Mutating a minibinder against a DinB family protein

The target was a DinB family protein from unclassified Caldilineaceae.

Target sequence: MSGNHNPTLRFMFQRGADQIKELCDGISNADSLKKMPLDHNCINYTIGHMLQSRNNILKTLGVEDFDWPEALADSYSGNIGTTEDALAGAGQGLTLEQLLAKLDESQALIDNALSSRDVEDFPGTRQFFDNPEATAADVVGFMSWHESQHLGQLDVLMQVLRLA

Starting binder sequence: SDKEELKRKLKFFKENGRSSLPVEAFDEEKADDEEAFLKFLLIAGEFLISRGIITVKDPKELSEDQLVKAILFYANI

Folding the sequences together gives this model.
């Protein structure tokens, strides 16, 4: 690893990927699609939603070889009450095994991109909510916070699953 | 266009039982009615303000194009 670029961001994304795999150990795809209390998004959606965000990270970092087509982006955006029936209705969801495989792919790509160049040095600006001039650092920093928020949700959902 | 992509996403959300935005305020039958669509954009803008996602205090401070872009970005995450 030459330069050791972005150590904090790289740690955060690697920790997130590891935590998802740790939390999912021993659960089935059917478990991941179970309806949650308070009409909360299911485990499957929560993981896919983090991958949707990782796709946005990869695009921001100039990585174009992560296969995340519009159908998956559609299935894993939007929220509230997403369950097997909602994902099946969209016709585009992934199994838990497939999601975890995509997670590993995303992590290798993110870590590689962030290891080679400080995030502040990625070129260009883009629209980001109401900010038309967001830098790569702005987007990736937000997405690290966003992933951490959903990791906390996932941890609670796993506790709920085990109480059922 | 961003506007057309937003309309596509909103229709997709309504058809698939998603509620990440106030999609109930989006009238698919009047999607091409400028006044009806602007009314939806203002409602969705208020939602984003209430969630702390955009920093203006009134969605009318943003142009229609800015509202569309902000709402579409939210719809895609």
């Amino acid at each position: 690893m030459s330069g050791n670029h972005n150590p904090t961001l790289r740690f955060m994304f690697q920790r997130g990927a590891d935590q998802i795999k740790e939390l999912c150990d021993g659960i089935s795809n059917a478990d991941s699609l179970k309806k949650m209390p308070l009409d909360h998004n299911c485990i499957n959606y929560t993981i896919g939603h983090m991958l949707q965000s990782r796709n946005n990270i990869l695009k921001t970092l100039g990585v174009e070889d992560f296969d995340w087509p519009e159908a998956l982006a559609d299935s894993y955006s939007g929220n509230i009450g997403t369950t097997e029936d909602a994902l099946a209705g969209a016709g585009q969801g992934l199994t838990l095994e497939q999601l975890l495989a995509k997670l590993d792919e995303s992590q290798a790509l993110i870590d590689n991109a962030l290891s080679s160049r400080d995030v502040e040095d990625f070129p260009g600006t883009r629209q980001f909510f109401d900010n038309p001039e967001a830098t790569a650092a702005d987007v990736v920093g937000f997405m690290s916070w966003h992933e951490s928020q959903h990791l906390g949700q996932l941890d609670v959902l796993m506790q709920v699953l085990r109480l059922a | 266009s961003d506007k057309e992509e937003l309309k596509r996403k909103l229709k997709f959300f309504k058809e698939n039982g998603r509620s990440s935005l106030p999609v109930e305020a989006f009238d698919e039958e009047k999607a091409d009615d400028e006044e009806a669509f602007l009314k939806f954009l203002l409602i969705a803008g208020e939602f984003l303000i209430s969630r702390g996602i955009i920093t203006v205090k009134d969605p009318k401070e943003l142009s229609e194009d800015q509202l569309v872009k902000a709402i579409l970005f939210y719809a895609n995450i």

All structures and binding effects described here were computed, and experiments might show something different.

Step 1. Phe73Tyr, in the binder's third helix, improved predicted binding. The ring kept its place against target Phe128 and Phe129 and now also reached target Gln127. Binder Ala70 gained contact with target Asp130, while Thr55 lost its backbone hydrogen bond to that residue. Tyrosine may have suited a spot where aromatic surface meets a polar side chain. This design became the template.

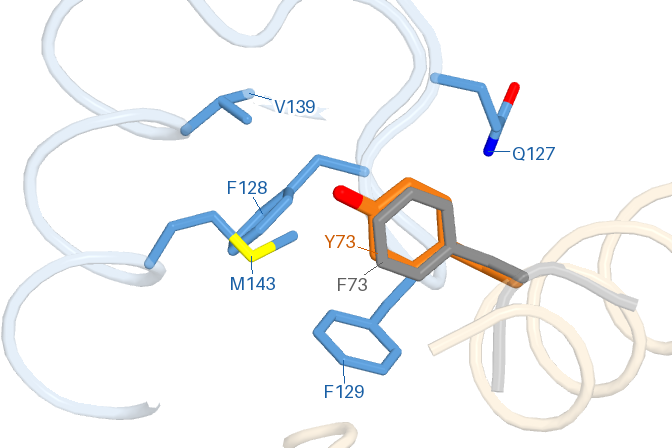
Phe73Tyr near target Gln127, Phe128 and Phe129, with the old side chain in gray, the new one in orange and target residues in blue. The close-ups each come from a single predicted structure, whose polar contacts are dashed; only those that persist from model to model count as bonds in the text.

Step 2. Ile77Ala, at the binder's C-terminus, was predicted to destabilize the complex. Isoleucine had rested against target Phe129 and Phe142 and shared a backbone hydrogen bond with target Gly78. Alanine only grazed the surface, probably because a methyl group was too small to cover these rings. The template kept Ile77.

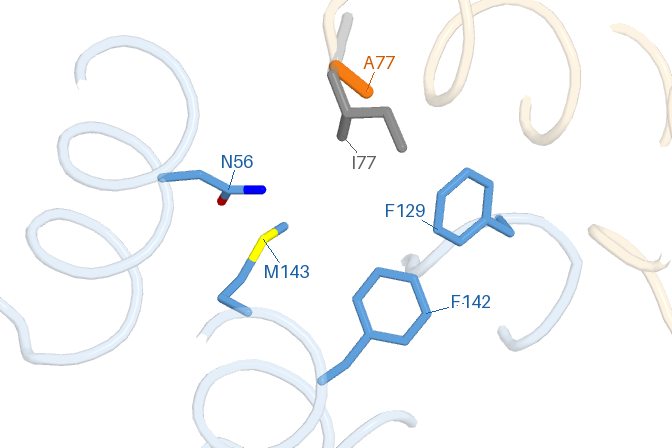
Ile77Ala with target Phe129, Phe142 and Met143.

Step 3. With Lys69Arg, in the third helix, predicted affinity was lower. Both side chains lay against target Gln127, and elsewhere binder Arg18 gained a salt bridge to target Asp39 while Thr55 recovered its bond to target Asp130. These contacts did not explain the loss. Lys69 stayed.

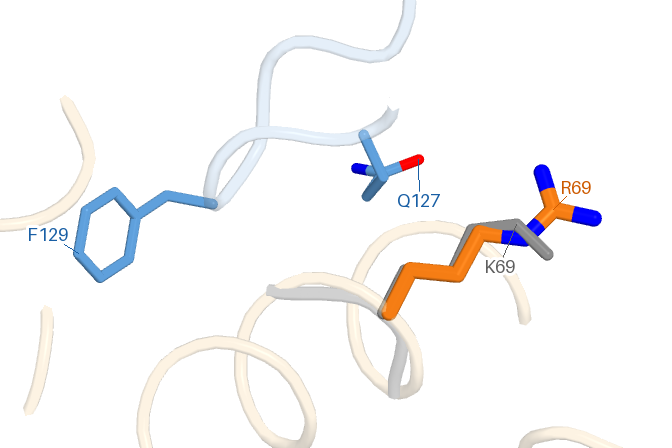
Lys69Arg beside target Gln127 and Phe129.

Step 4. Arg18His/Ile53Tyr, both in binder loops, gave a predicted gain. Arg18 had only skimmed the target, whereas histidine sat against target Asp39 and Gly81 and formed a backbone hydrogen bond with the latter. Ile53 had touched only target Phe129, but tyrosine also reached target Phe142 and Trp145, although binder Ile77 lost contact with that same Phe129. A broad ring plausibly suited this aromatic cluster, but the step could not separate the two mutations. Both entered the template.

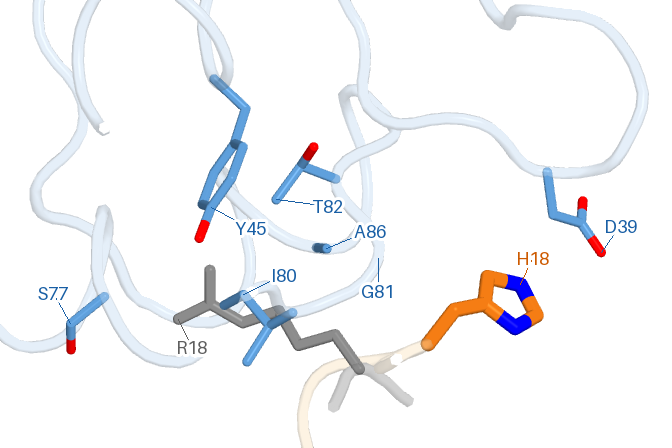
Arg18His among target Asp39, Ile80, Gly81 and Thr82.

Step 5. Phe13Glu, in the first helix, reduced predicted binding. The phenyl ring had covered target Ser77, Gly78 and Ile80, and glutamate retained only Ile80. Nearby, binder Arg8 lost its salt bridge to target Glu70, and Phe12 moved from target Asp74 to Ile80. A flexible, charged side chain was probably a poor substitute for a flat ring lying along this target loop. The mutation was dropped.

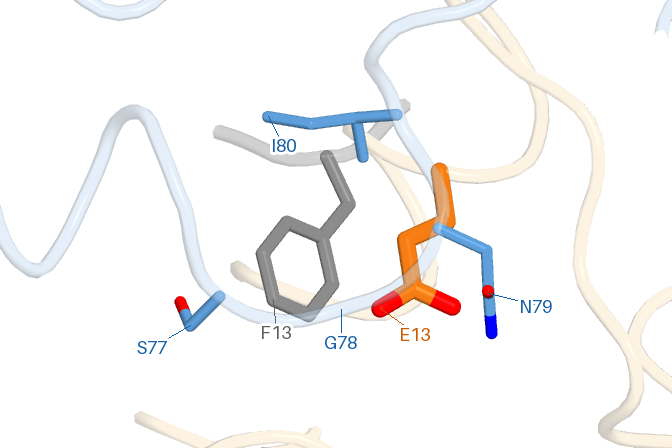
Phe13Glu at the target loop from Ser77 to Ile80.

Step 6. The Phe13Leu/Tyr73Phe variant was predicted to bind worse. Leucine, in the first helix, held on to target Gly78 and Ile80 but not Ser77, and the backbone hydrogen bond from binder Ala75 to that serine disappeared too. In the third helix, Phe73 touched the same target residues as tyrosine had. The contacts thus pointed toward position 13, without isolating it. The template stayed as it was.

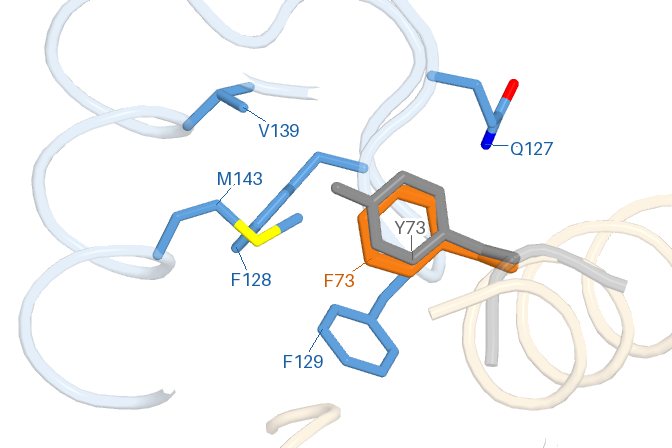
Tyr73Phe with target Gln127, Phe128 and Phe129.

Step 7. His18Arg/Ile54Met/Tyr73Phe was predicted to stabilize the complex. Loop residue Arg18 exchanged histidine's contacts with target Gly81 for a salt bridge to target Asp39. Met54, also in a loop, lay against target Asp130 as isoleucine had, and Phe73 kept the partners of Tyr73. Binder Thr55 now hydrogen-bonded to target Asp130 through both backbone and side chain, and Leu48 met target Phe129. Unbranched methionine may have let its loop settle more closely, though no single mutation could be credited. All three went into the template.

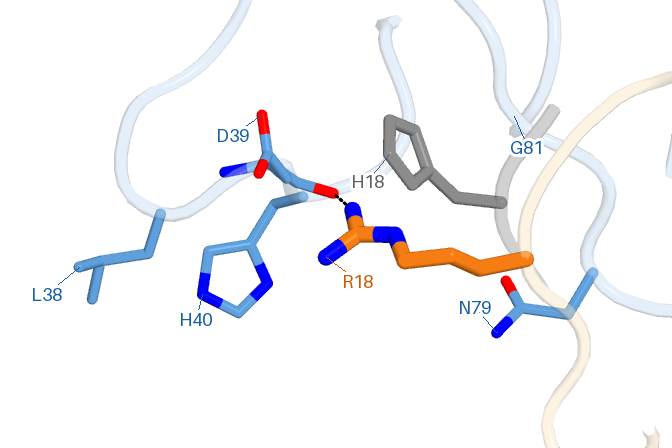
His18Arg near target Asp39, His40 and Gly81.

Step 8. Leu48Ile, in the second helix, brought a large predicted loss. Either isomer touched target Phe129, and binder Met54 now did too, but Ile77 lost its backbone bond to target Gly78 and its contact with target Met143. Isoleucine branches closer to the backbone and is less comfortable in a helix, which may have disturbed the surrounding packing. Leu48 was retained.

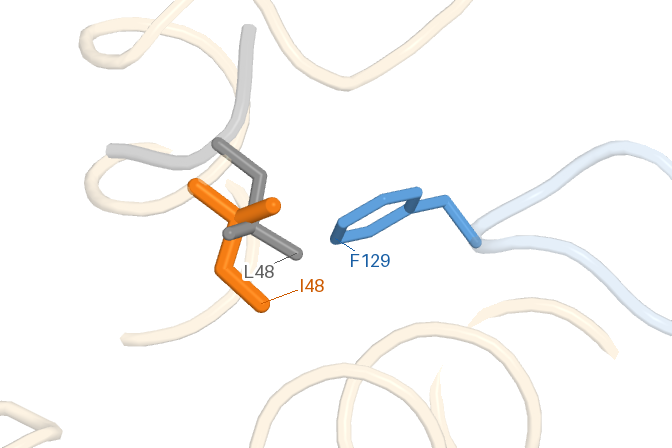
Leu48Ile next to target Phe129.

Step 9. Predicted affinity was far lower for Arg8His/Leu48Phe/Lys69Glu, which altered each of the three helices. Arg8 had formed salt bridges with target Glu70 and Asp74, while the shorter, mostly neutral histidine made no lasting contact. Phe48 still touched target Phe129, and Glu69 still touched target Gln127. Losing the charge pairs was a plausible cause, but the other mutations could have contributed. None was kept.

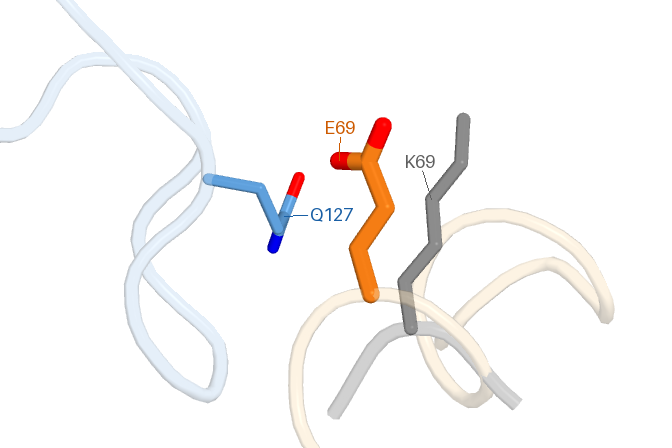
Lys69Glu beside target Gln127.

Step 10. Ala75Asp/Ile77Leu left predicted binding essentially unchanged. Position 75, in the third helix, bonded to target Ser77 through its backbone, which aspartate could do as well as alanine. The terminal leucine reproduced isoleucine's backbone bond to target Gly78 and its packing against target Phe142 and Met143, although binder Leu48 lost touch with target Phe129. A nonpolar side chain of similar size seemed sufficient at position 77. The template was not replaced.

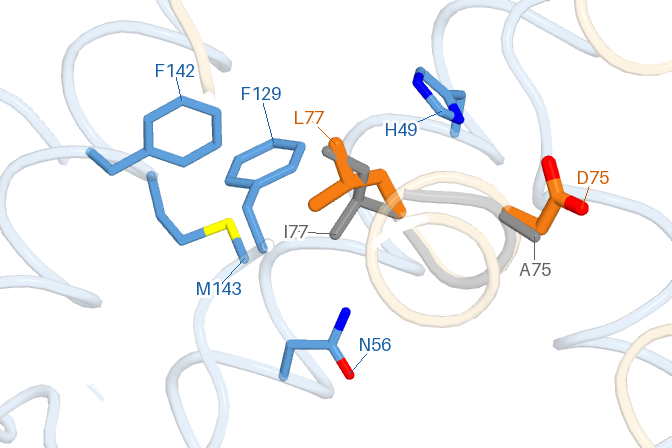
Ile77Leu and Ala75Asp, shown with target His49, Phe142 and Met143.

Step 11. Arg18Lys/Ala70Lys sharply reduced predicted binding. Despite keeping the charge, loop residue Lys18 lost the salt bridge to target Asp39. In the third helix, Ala70 had fitted against target Phe129 and Asp130, whereas lysine formed only a salt bridge with Asp130. Binder Val56 lost its backbone bond to that aspartate, and Leu48 and Tyr53 lost contact with target Phe129 and Trp145, respectively. A long side chain at position 70 may have crowded this region, though it was not tested alone. Both mutations were discarded.

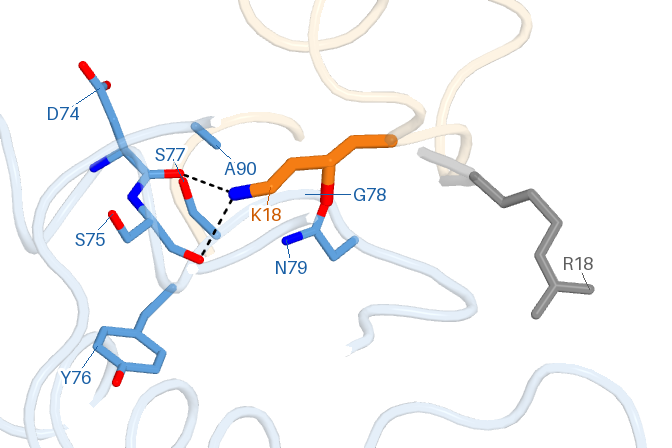
Arg18Lys near target Ser77, Gly78 and Asn79.

Step 12. Lys9Ser/Phe13Ile/Asn16Met, all in the first helix, was predicted to bind much worse. Serine lost lysine's salt bridge to target Asp74 and hydrogen bond to target Ser77. Ile13 touched target Asn79 in place of the Ser77, Gly78 and Ile80 that phenylalanine had covered, and position 16 remained marginal. Binder Arg8 also lost its salt bridges, suggesting that the helix had shifted as a whole. The template was left intact.

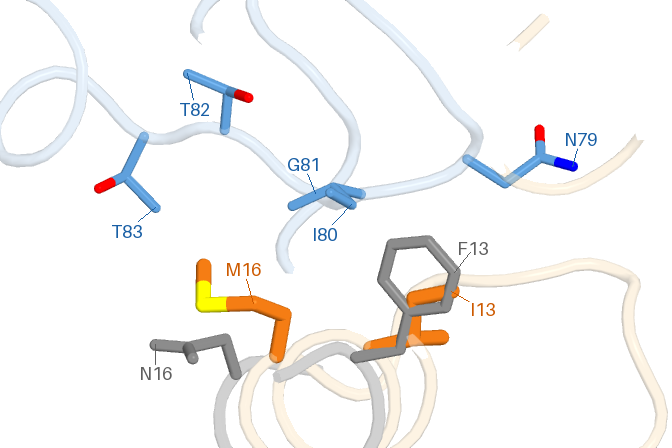
Phe13Ile and Asn16Met near target Asn79, Ile80 and Gly81, with the old binder laid onto the new pose.

Step 13. With Phe12Leu/Ser20Ile, predicted affinity stayed about the same. In the first helix, leucine kept phenylalanine's contact with target Asp74 but no longer reached target Ala90. Loop residue Ser20 had rested on target Asn79, which isoleucine merely brushed. These contacts appeared to matter little, and neither mutation was carried forward.

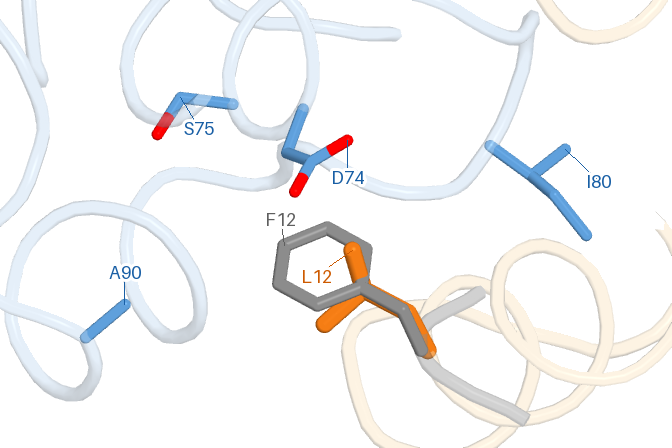
Phe12Leu with target Asp74, Ile80 and Ala90.

Step 14. Met54Lys was predicted to destabilize the complex greatly. Methionine had lain against target Asp130, so a positive charge in this loop might have seemed a natural match. Yet lysine made no persistent target contact, and binder Leu48 lost target Phe129. The position probably depended on nonpolar packing, which a side chain that prefers water would supply poorly. Met54 remained.

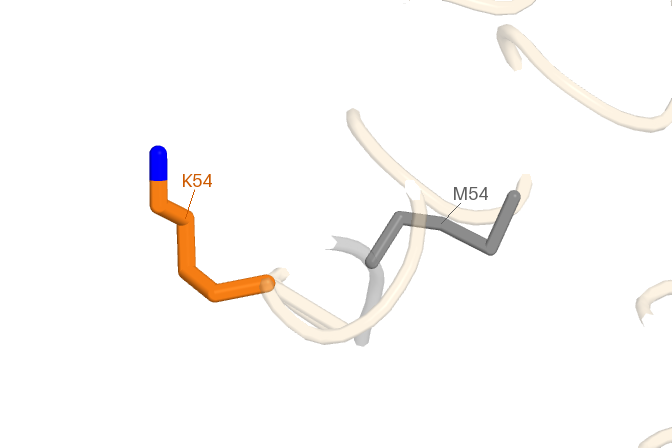
Met54Lys, with the old binder laid onto the new pose and no target residue close enough to be drawn.

Step 15. Leu62Met/Ile77Lys resulted in a predicted loss. Loop residue Met62 touched target Asp130 as leucine had. The terminal lysine kept target Phe142 and gained hydrogen bonds to target Ser53 and His146, but gave up target Met143 and the backbone bond to target Gly78. Binder Tyr53 also lost target Trp145. The new polar bonds may not have repaid the lost nonpolar contact, although the two mutations were not separated. Neither was adopted.

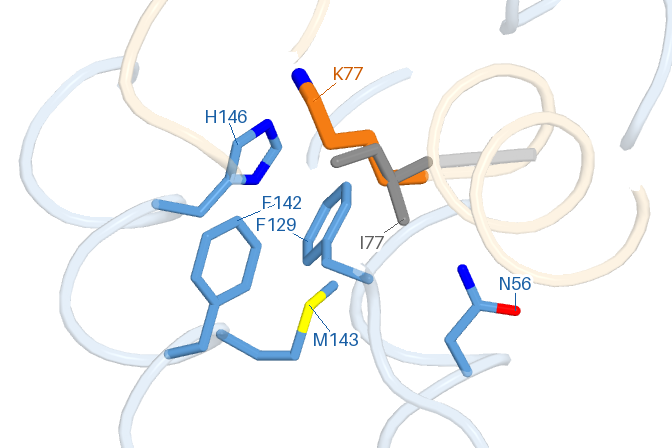
Ile77Lys among target Phe142, Met143 and His146.

Step 16. Predicted binding was greatly reduced by Met54Tyr/Val56Ala/Leu62Ile, three loop mutations. Tyr54 added target Phe129 to its contact with target Asp130, Ala56 preserved the backbone bond to that aspartate, and Ile62 nearly lost touch with it. Binder Leu48, Tyr53 and Thr55 gave up packing against target Phe129, Trp145 and Asp130, respectively. The bulky ring may have displaced its neighbors, or the other mutations may have loosened the loop. The template did not change.

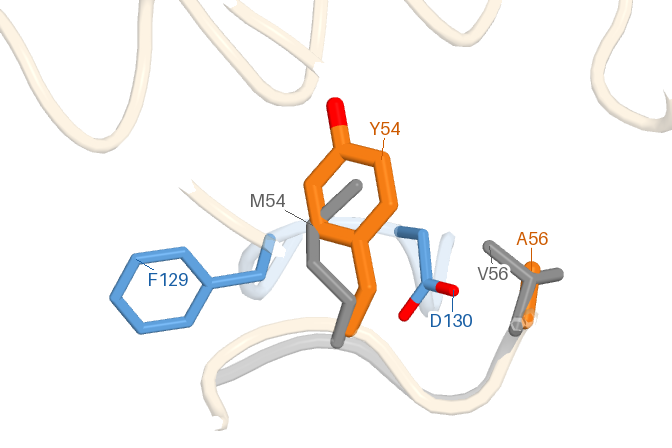
Met54Tyr and Val56Ala beside target Phe129 and Asp130.

Step 17. Tyr53Ile, which restored the starting residue in this loop, lowered predicted affinity. Isoleucine kept target Phe129 but could not reach target Phe142 or Trp145. Binder Leu48 and Ile77 also lost packing, and Asn76 lost its backbone bond to target Asn56. This lone reversal isolated the tyrosine's contribution and supported the idea that its ring helped by spanning the aromatic cluster. Tyr53 was kept.

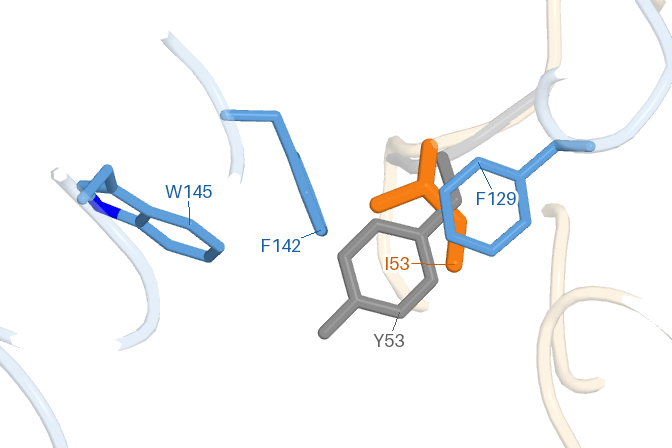
Tyr53Ile with target Phe129, Phe142 and Trp145.

Step 18. For Lys9Gly, in the first helix, the outcome was a large predicted loss. The salt bridge to target Asp74 and hydrogen bond to target Ser77 vanished, along with binder Arg8's salt bridges, as had happened with serine in step 12. Binder Arg18 found a new partner in target Glu84 but also came near the like charge of target Lys35. Lysine probably anchored this helix, and glycine may additionally have weakened the helix itself. The mutation was rejected.

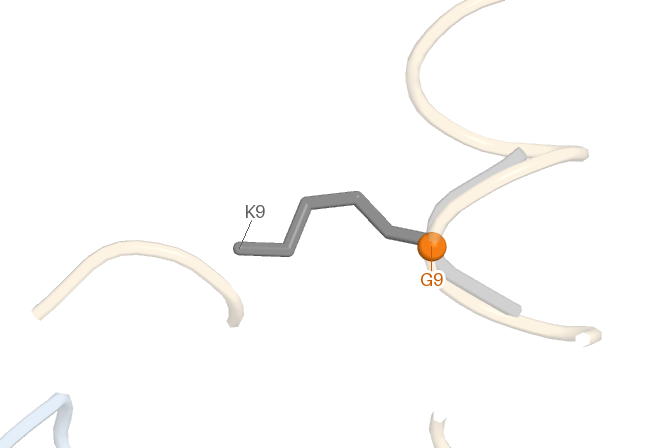
Lys9Gly, with the old binder laid onto the new pose and no target residue near enough to be drawn.

The best design was the template from step 7. It differed from the start only by Ile53Tyr/Ile54Met, since positions 18 and 73 had reverted, and it was predicted to bind far better, with a confidently modelled interface.

Final binder sequence: SDKEELKRKLKFFKENGRSSLPVEAFDEEKADDEEAFLKFLLIAGEFLISRGYMTVKDPKELSEDQLVKAILFYANI

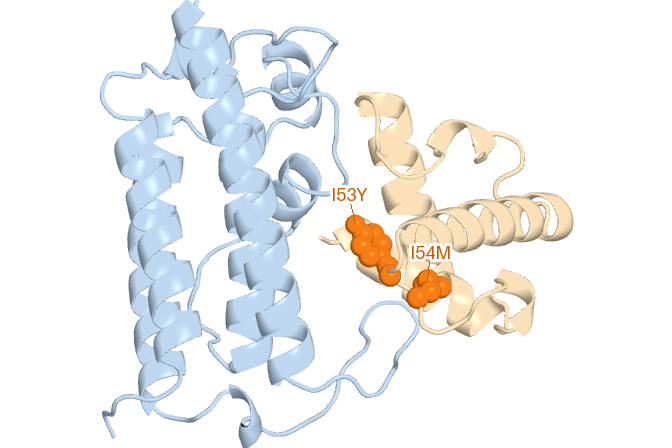
The final complex, with the target in pale blue, the binder in pale orange and the side chains that differ from the start as orange spheres.

Overall, the predictions favored close nonpolar packing on the target's aromatic patch of Phe128, Phe129, Phe142 and Trp145. In the binder, this meant tyrosine at 53, leucine at 48, aromatic rings at 73 and 74, and isoleucine or leucine at 77. Around target Asp130, they favored hydrogen bonds from binder Thr55 and Val56, flanked by methionine at 54 and a small residue at 70, though the evidence for the small residue came from combined mutations. Elsewhere, the preferred binder residues were positively charged Arg8 and Lys9 facing target Glu70 and Asp74, Phe13 lying over the target's Ser77 to Ile80 loop, and Lys69 beside target Gln127. Binder Arg18 paired with target Asp39, but its benefit was never isolated.

The predictions argued against shrinking binder positions 9, 53 or 77, putting a charge at 13 or 54, and even the conservative swaps Leu48Ile and Lys69Arg. Variants that added a salt bridge or hydrogen bond while giving up the surrounding packing were also predicted to bind worse.